Q: The target is D,D-heptose 1,7-bisphosphate phosphatase from Alphaproteobacteria.

Target sequence: MSKVSKSPSVFLDRDGVLNKDIGYVHKPSQINWIPGAKEAVALLKNQGYLVFVVTNQSGIARGLYTEDEVEYLHAWMNTELLKSGGSSIDDFRYSPYHPAFENETYANFKNWRKPAPGMILDIIEKWPVDNLKSFLIGDRQSDIKAAEAANITGFLFNGGDLLTFVEAILASR

Starting minibinder: MKSEREEMLELFDYYMALGYDYAINELEALPPDASLEERLAIIRKEFAKGLDLFEDEMREAARRR

The two are predicted to dock like this:
């Protein structure tokens, strides 16, 4: 079995980075893409990055929406990315866990909820990620802490155009 | 059939739950030795976001009446 070479990778938060965060986003009709978000994904893919999404979705444990709805939304987001730029997210992880709603169904995902690194670590285990050449973009400190715990660099996105933000990161590396 | 008051209270619960979810994530991201004032600021900030969304929803609902 031959070794797969490791790739530079980007881990993206979903709400507040790819789409505007209006709370408990779980349906295509609720997606309002952040300016430059689709273009940023295409740029990263064209530059040879693997691109992943890691998102806290505690609304699942609250019973506000389902895993199937989140998975459908993520598949739909990829169809939109393919239409606009010919590129897509390589994989998604979501954490359904909520500490106030601990039950057998979601208890095993406690370490997936950011600021814990479990979603990132699961991707690193299953994909040929080069940690040193990889980074995370999030809009909250919990994202940055999750990246730190997984030994990858985190960048805090404070709004604006995501393409411009990604271009600046790439220019500095 | 839900009354206007019942709908308002459900939306309030919904958006305060959102503020709570934001707050606990950001509190867990703080260093263990973060000050009380840093923790209170995070709580205020995240609940304010939830409240802003609630107010927007309530104002939009009022315009539709």
């Amino acid at each position: 079995m031959s070794k797969v070479s490791k790739s530079p990778s980007v881990f993206l938060d979903r709400d507040g980075v790819l789409n505007k965060d209006i709370g408990y986003v779980h349906k295509p009709s609720q997606i309002n893409w952040i300016p430059g978000a689709k273009e940023a994904v295409a740029l990263l893919k064209n530059q040879g990055y693997l691109v992943f999404v890691v998102t806290n979705q505690s609304g699942i444990a609250r019973g506000l929406y389902t895993e199937d709805e989140v998975e459908y939304l993520h598949a739909w987001m990829n169809t939109e990315l393919l239409k606009s730029g010919g590129s897509s997210i390589d994989d998604f992880r979501y954490s359904p866990y909520h500490p106030a709603f601990e039950n057998e169904t979601y208890a095993n995902f406690k370490n997936w909820r950011k600021p814990a690194p479990g979603m990132i670590l699961d991707i690193i285990e299953k994909w040929p990620v080069d940690n040193l050449k990889s980074f995370l973009i999030g809009d909250r400190q919990s994202d940055i802490k999750a990246a730190e715990a997984a030994n990858i660099t985190g960048f805090l996105f404070n709004g604006g155009d995501l393409l411009t933000f990604v271009e600046a990161i790439l220019a500095s590396r | 059939m839900k009354s206007e008051r019942e709908e308002m209270l459900e939306l309030f619960d919904y958006y305060m739950a959102l503020g709570y979810d934001y707050a606990i994530n950001e509190l867990e991201a703080l260093p263990p030795d973060a000050s009380l004032e840093e923790r209170l600021a995070i709580i205020r900030k995240e609940f304010a976001k939830g409240l802003d969304l609630f107010e927007d929803e309530m104002r939009e609902a009022a315009r539709r009446r």

All structures and binding effects here are inferred by computation rather than observed.

In the first trial, does the binder swap E28L leave predicted binding better or worse?

A: Worse. E28, on the binder's first helix, forms a salt bridge with target R113 and rests against P115. Leucine keeps the proline contact but cannot pair with arginine, which probably explains the loss.

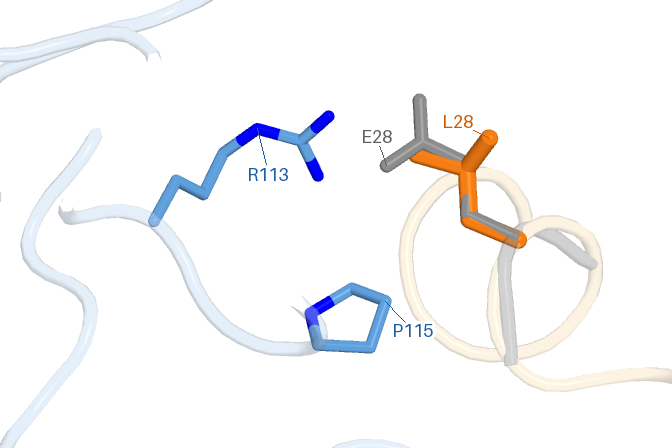
E28L beside target R113 and P115, with the old side chain gray, the new one orange and target residues blue. Here and below, any dashes link polar atoms that lie close in one sampled model; the discussion ignores those that don't recur across predictions.

Q: Is E26K predicted to be better, worse or the same as the parent sequence, meaning the best design so far?

A: Far worse. Binder E26 lies against target R140 and hydrogen-bonds to S142 and the backbone of Q141 and S142. Lysine cannot accept hydrogen bonds and brings positive charge toward R140, plausibly why no reliable complex emerges.

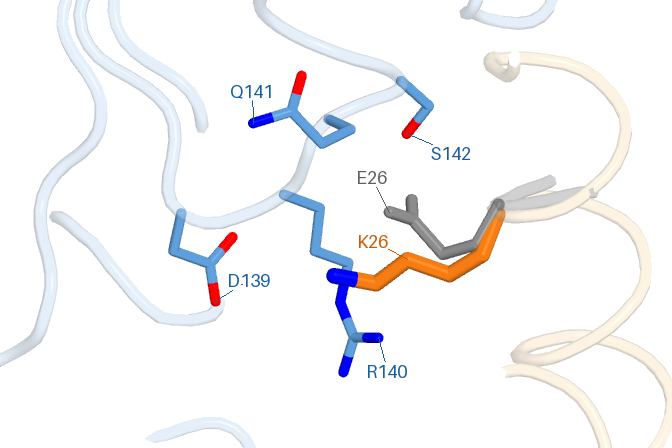
E26K laid onto the earlier pose, with target D139, R140, Q141 and S142.

Q: Would you keep I24M or drop it?

A: Drop it; predicted binding suffers badly. Binder I24 sits against target P99, whereas the more flexible methionine finds no stable contact. Binder A17 and L18 also lose their backbone hydrogen bonds to target Y24.

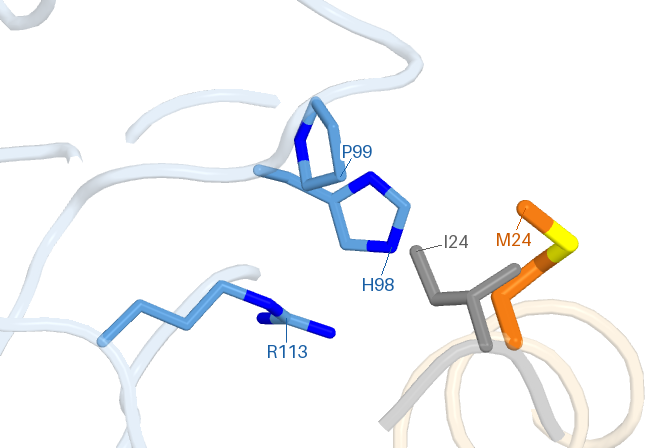
I24M with target H98, P99 and R113.

Q: Tell me how Y22K compares with the parent sequence.

A: It is predicted to bind better, so it becomes the parent. Binder Y22 hydrogen-bonds to target D21 and touches both it and R140. Lysine makes a salt bridge with that aspartate and still lies along R140, despite their like charges. Binder E26 and A29 gain packing on target S142 and P115 respectively, while A17 loses a backbone hydrogen bond to R62. The charge pair or the slimmer shape may be what helps.

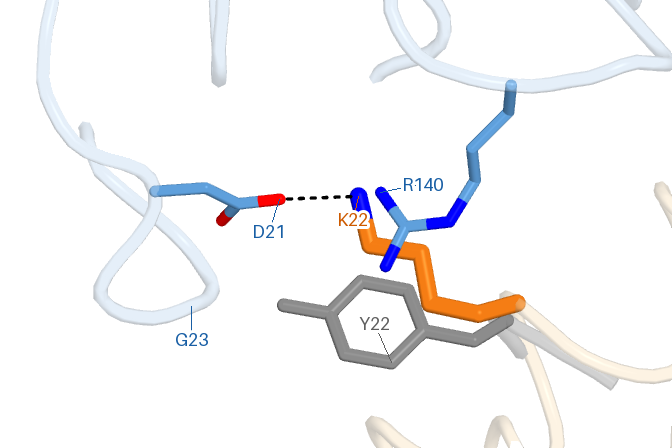
Y22K with target D21, G23 and R140.

Q: Is K22W better, worse or the same?

A: Far worse, by prediction. Tryptophan touches target D21 and R140 but forms no salt bridge. Binder N25 trades its hydrogen bond to target R113 for one to S142, binder D21 loses its bond to S58, and E26 loses packing on S142. The large ring seems to unsettle the helix's fit.

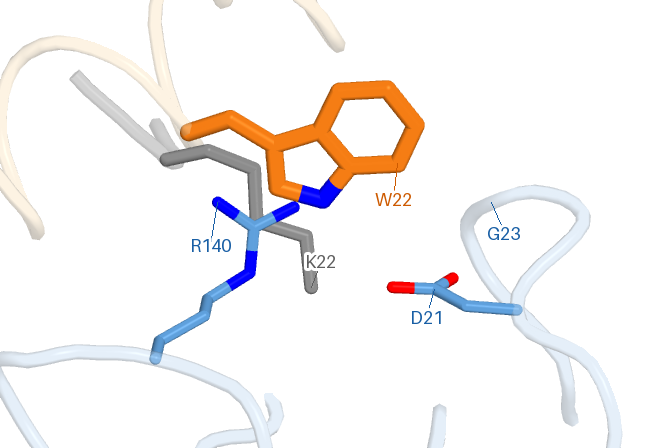
K22W with target D21, G23 and R140.

Q: With K22 in place, would you keep E26K?

A: Drop it; predicted binding again falls sharply, and the binder has no dependable placement. The swap still removes the carboxylate that hydrogen-bonds to target Q141 and S142.

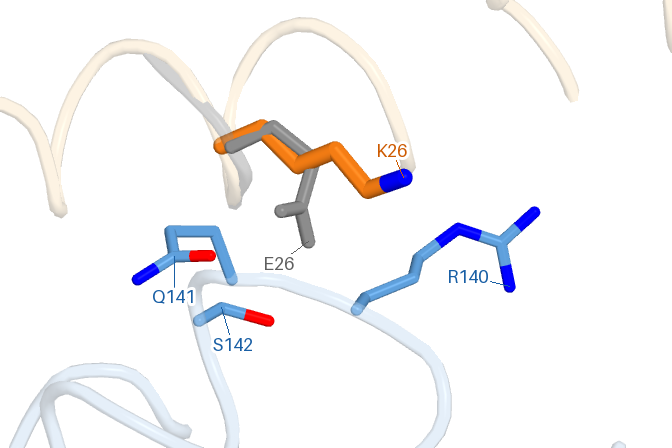
E26K overlaid on the earlier pose, with target R140, Q141 and S142.

Q: Does L53Y leave binding better or worse?

A: Far worse in the prediction. L53, on the binder's second helix, makes a hydrophobic contact with target I22. Tyrosine gives no trustworthy pose, perhaps because it is too large or polar for that spot.

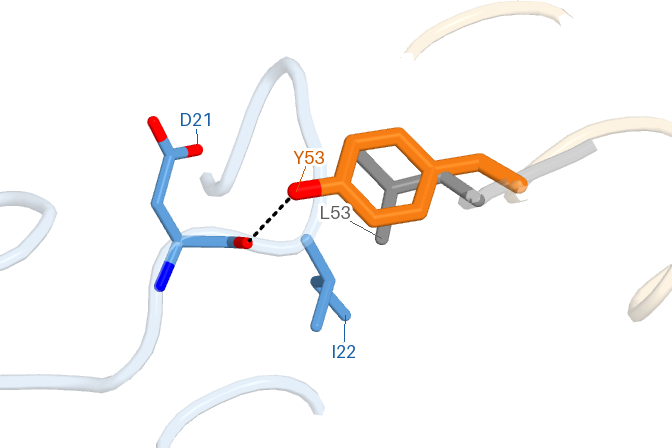
L53Y with target D21 and I22.

Q: Is E28F better, worse or the same as the parent?

A: Predicted to be far worse, with no convincing complex. Like leucine, phenylalanine cannot replace the salt bridge to target R113, and its bulk beside P115 may add to the cost.

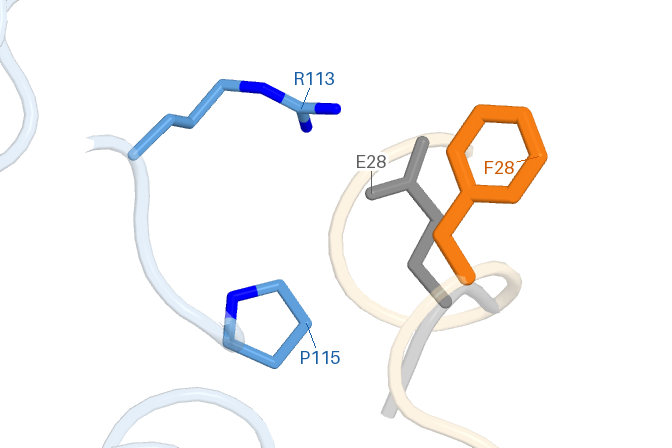
E28F placed on the earlier pose, with target R113 and P115.

Q: Would you keep L18Y or drop it?

A: Keep it; predicted binding improves, making this the new parent. In the first helix, tyrosine retains leucine's packing on target G23 and Y24 and its backbone hydrogen bond to Y24. It also reaches target D21, packing against it and adding a hydrogen bond. That apparently outweighs the loss of binder K22's salt bridge to the same aspartate.

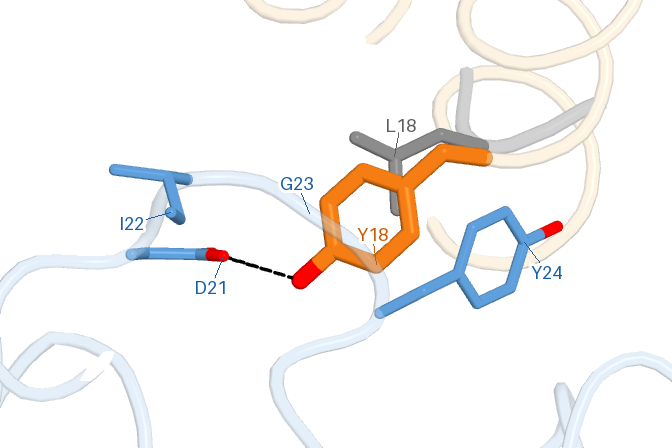
L18Y with target D21, I22, G23 and Y24.

Q: Tell me whether K22I makes binding better or worse.

A: Neither; predicted binding looks about equal, and K22 stays. Isoleucine also leans on target R140 and removes the like-charge pairing, though binder E46 loses its packing on that arginine. With the salt bridge already gone, position 22 seems not to need a charge.

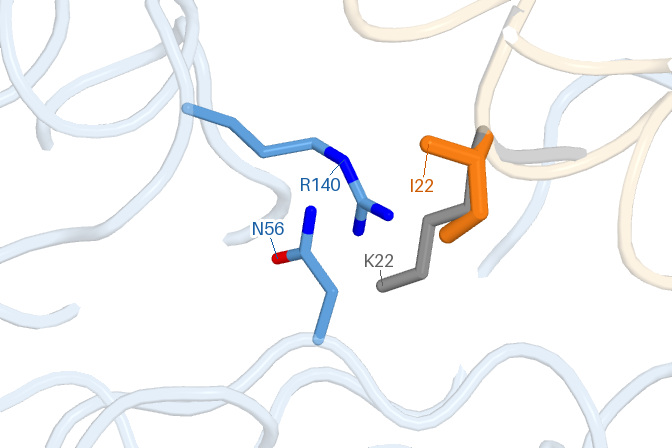
K22I with target N56 and R140.

Q: On this parent, is I24M better, worse or the same?

A: Again predicted to be far worse. Binder I24 now rests on target H98, and methionine holds no lasting contact. Binder N25 gains hydrogen bonds to target S142 and the K114 backbone, but binder D21 loses its bond to S58, and E26 and A29 lose packing on S142 and K145 respectively. Isoleucine's compact, branched shape may help seat the helix.

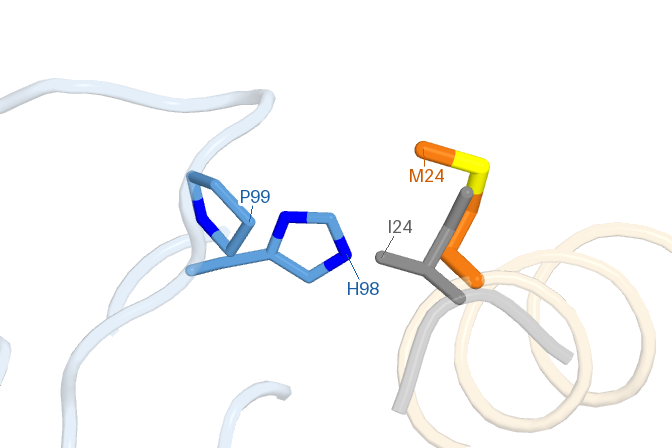
I24M with target H98 and P99.

Q: Would you keep K49Y or drop it?

A: Drop it; predicted binding suffers greatly. K49, on the binder's second helix, sits near the likewise positive target R140. Tyrosine removes that pairing yet yields no reliable pose, which the contacts don't explain.

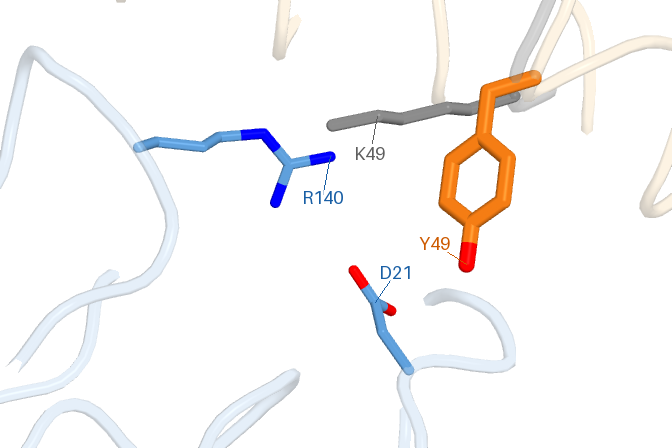
K49Y superimposed on the earlier pose, with target D21 and R140.

Q: Does K49F leave binding better or worse than the parent?

A: Better, as predicted, and it is carried forward. Phenylalanine removes the positive charge near target R140 and packs against target D21. Charge relief alone cannot be the explanation, since tyrosine offers that too. The site may accept the ring but have no room for an added hydroxyl.

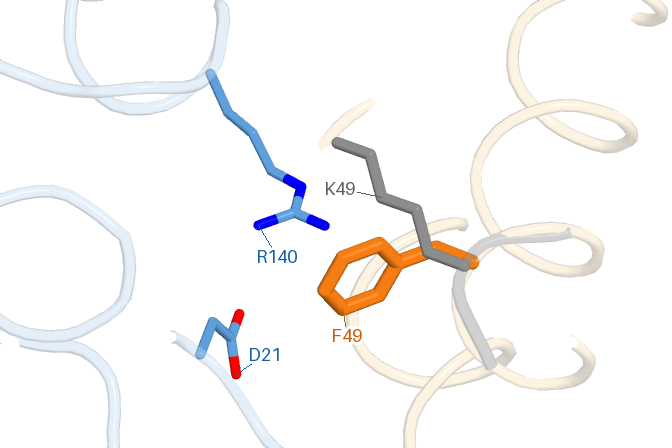
K49F with target D21 and R140.

Q: Is the binder swap D21E better, worse or the same?

A: Far worse in the model, with no credible complex. Binder D21, in the first helix, hydrogen-bonds to target Y24 and S58 and forms a salt bridge with R62. Glutamate keeps the charge, but its extra carbon probably puts the carboxylate out of position.

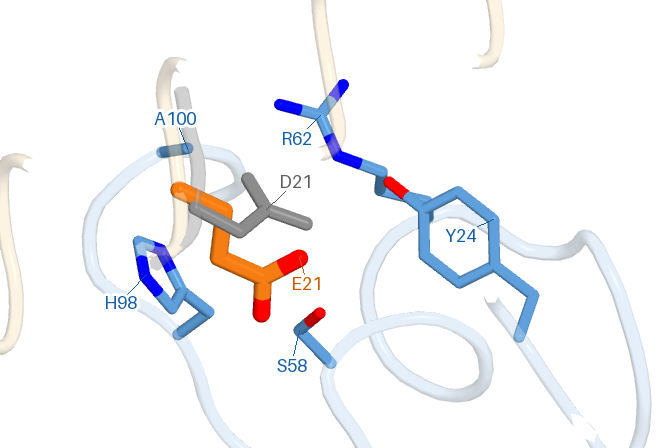
Binder D21E laid onto the earlier pose, with target Y24, S58, R62, H98 and A100.

Q: Would you keep D21S at that position?

A: Drop it; predicted binding falls steeply, again without a settled pose. Serine can hydrogen-bond, but it is shorter and has no charge to offer target R62. Together, these swaps suggest that both length and charge matter.

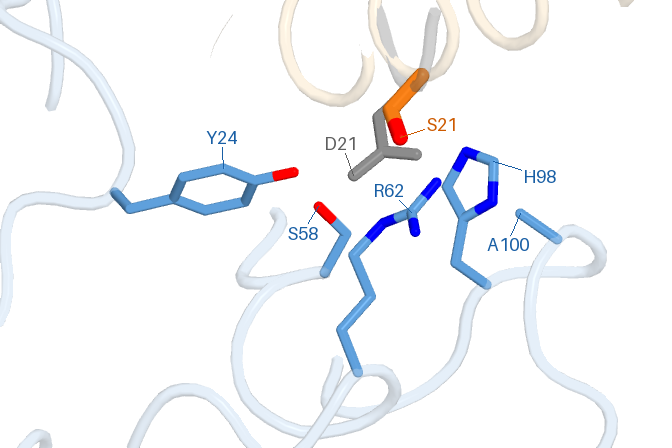
Binder D21S overlaid on the earlier pose, with target Y24, S58, R62, H98 and A100.

Q: Tell me whether A17R leaves binding better or worse.

A: Far worse, by prediction. Binder A17 comes close enough for its backbone to hydrogen-bond to target Y24. Arginine gives no dependable complex, possibly because it crowds this close approach or repels target R62.

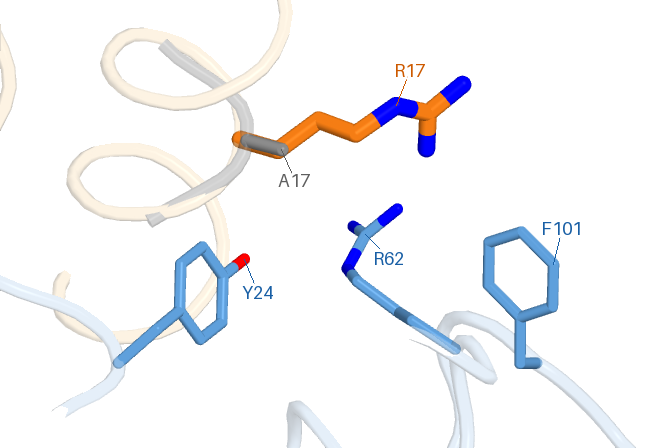
A17R placed on the earlier pose, with target Y24, R62 and F101.

Q: Which design is best overall?

A: L18Y/Y22K/K49F, which has a confidently modelled interface and is predicted to bind far better than the start.

Its sequence is: MKSEREEMLELFDYYMAYGYDKAINELEALPPDASLEERLAIIRKEFAFGLDLFEDEMREAARRR

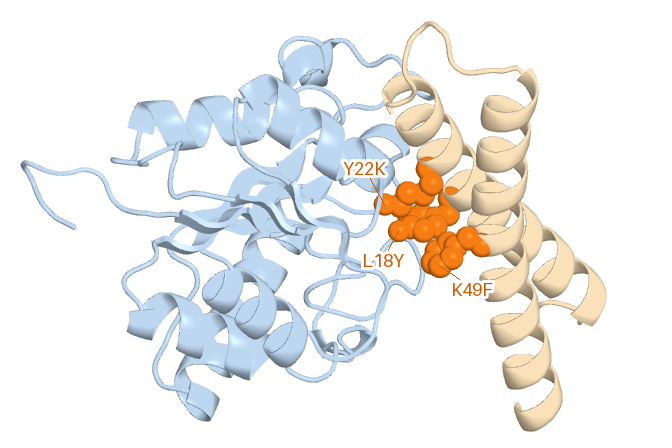
The final complex, with the target pale blue, the binder pale orange and side chains that differ from the start as orange spheres.

Q: What does this target want from a binder?

A: The predictions favor a first helix with well-placed acids: binder D21 for target Y24, S58 and R62, E26 for Q141 and S142 beside R140, and E28 for R113. They also favor a small residue at binder position 17, tyrosine at 18 to reach target D21, and isoleucine at 24 against the H98 and P99 loop. Position 22 takes lysine or, with Y18 present, isoleucine.

On the second helix, they favor F49 against target D21 and L53 against target I22. Binder Y14, N25, A29 and E46 also contact the target, but their preferences are untested.

They argue against changing the length or charge of binder D21, reversing the charge at 26, or putting hydrophobic residues at 28. Arginine at 17, tryptophan at 22, methionine at 24 and tyrosine at 49 or 53 are also best avoided.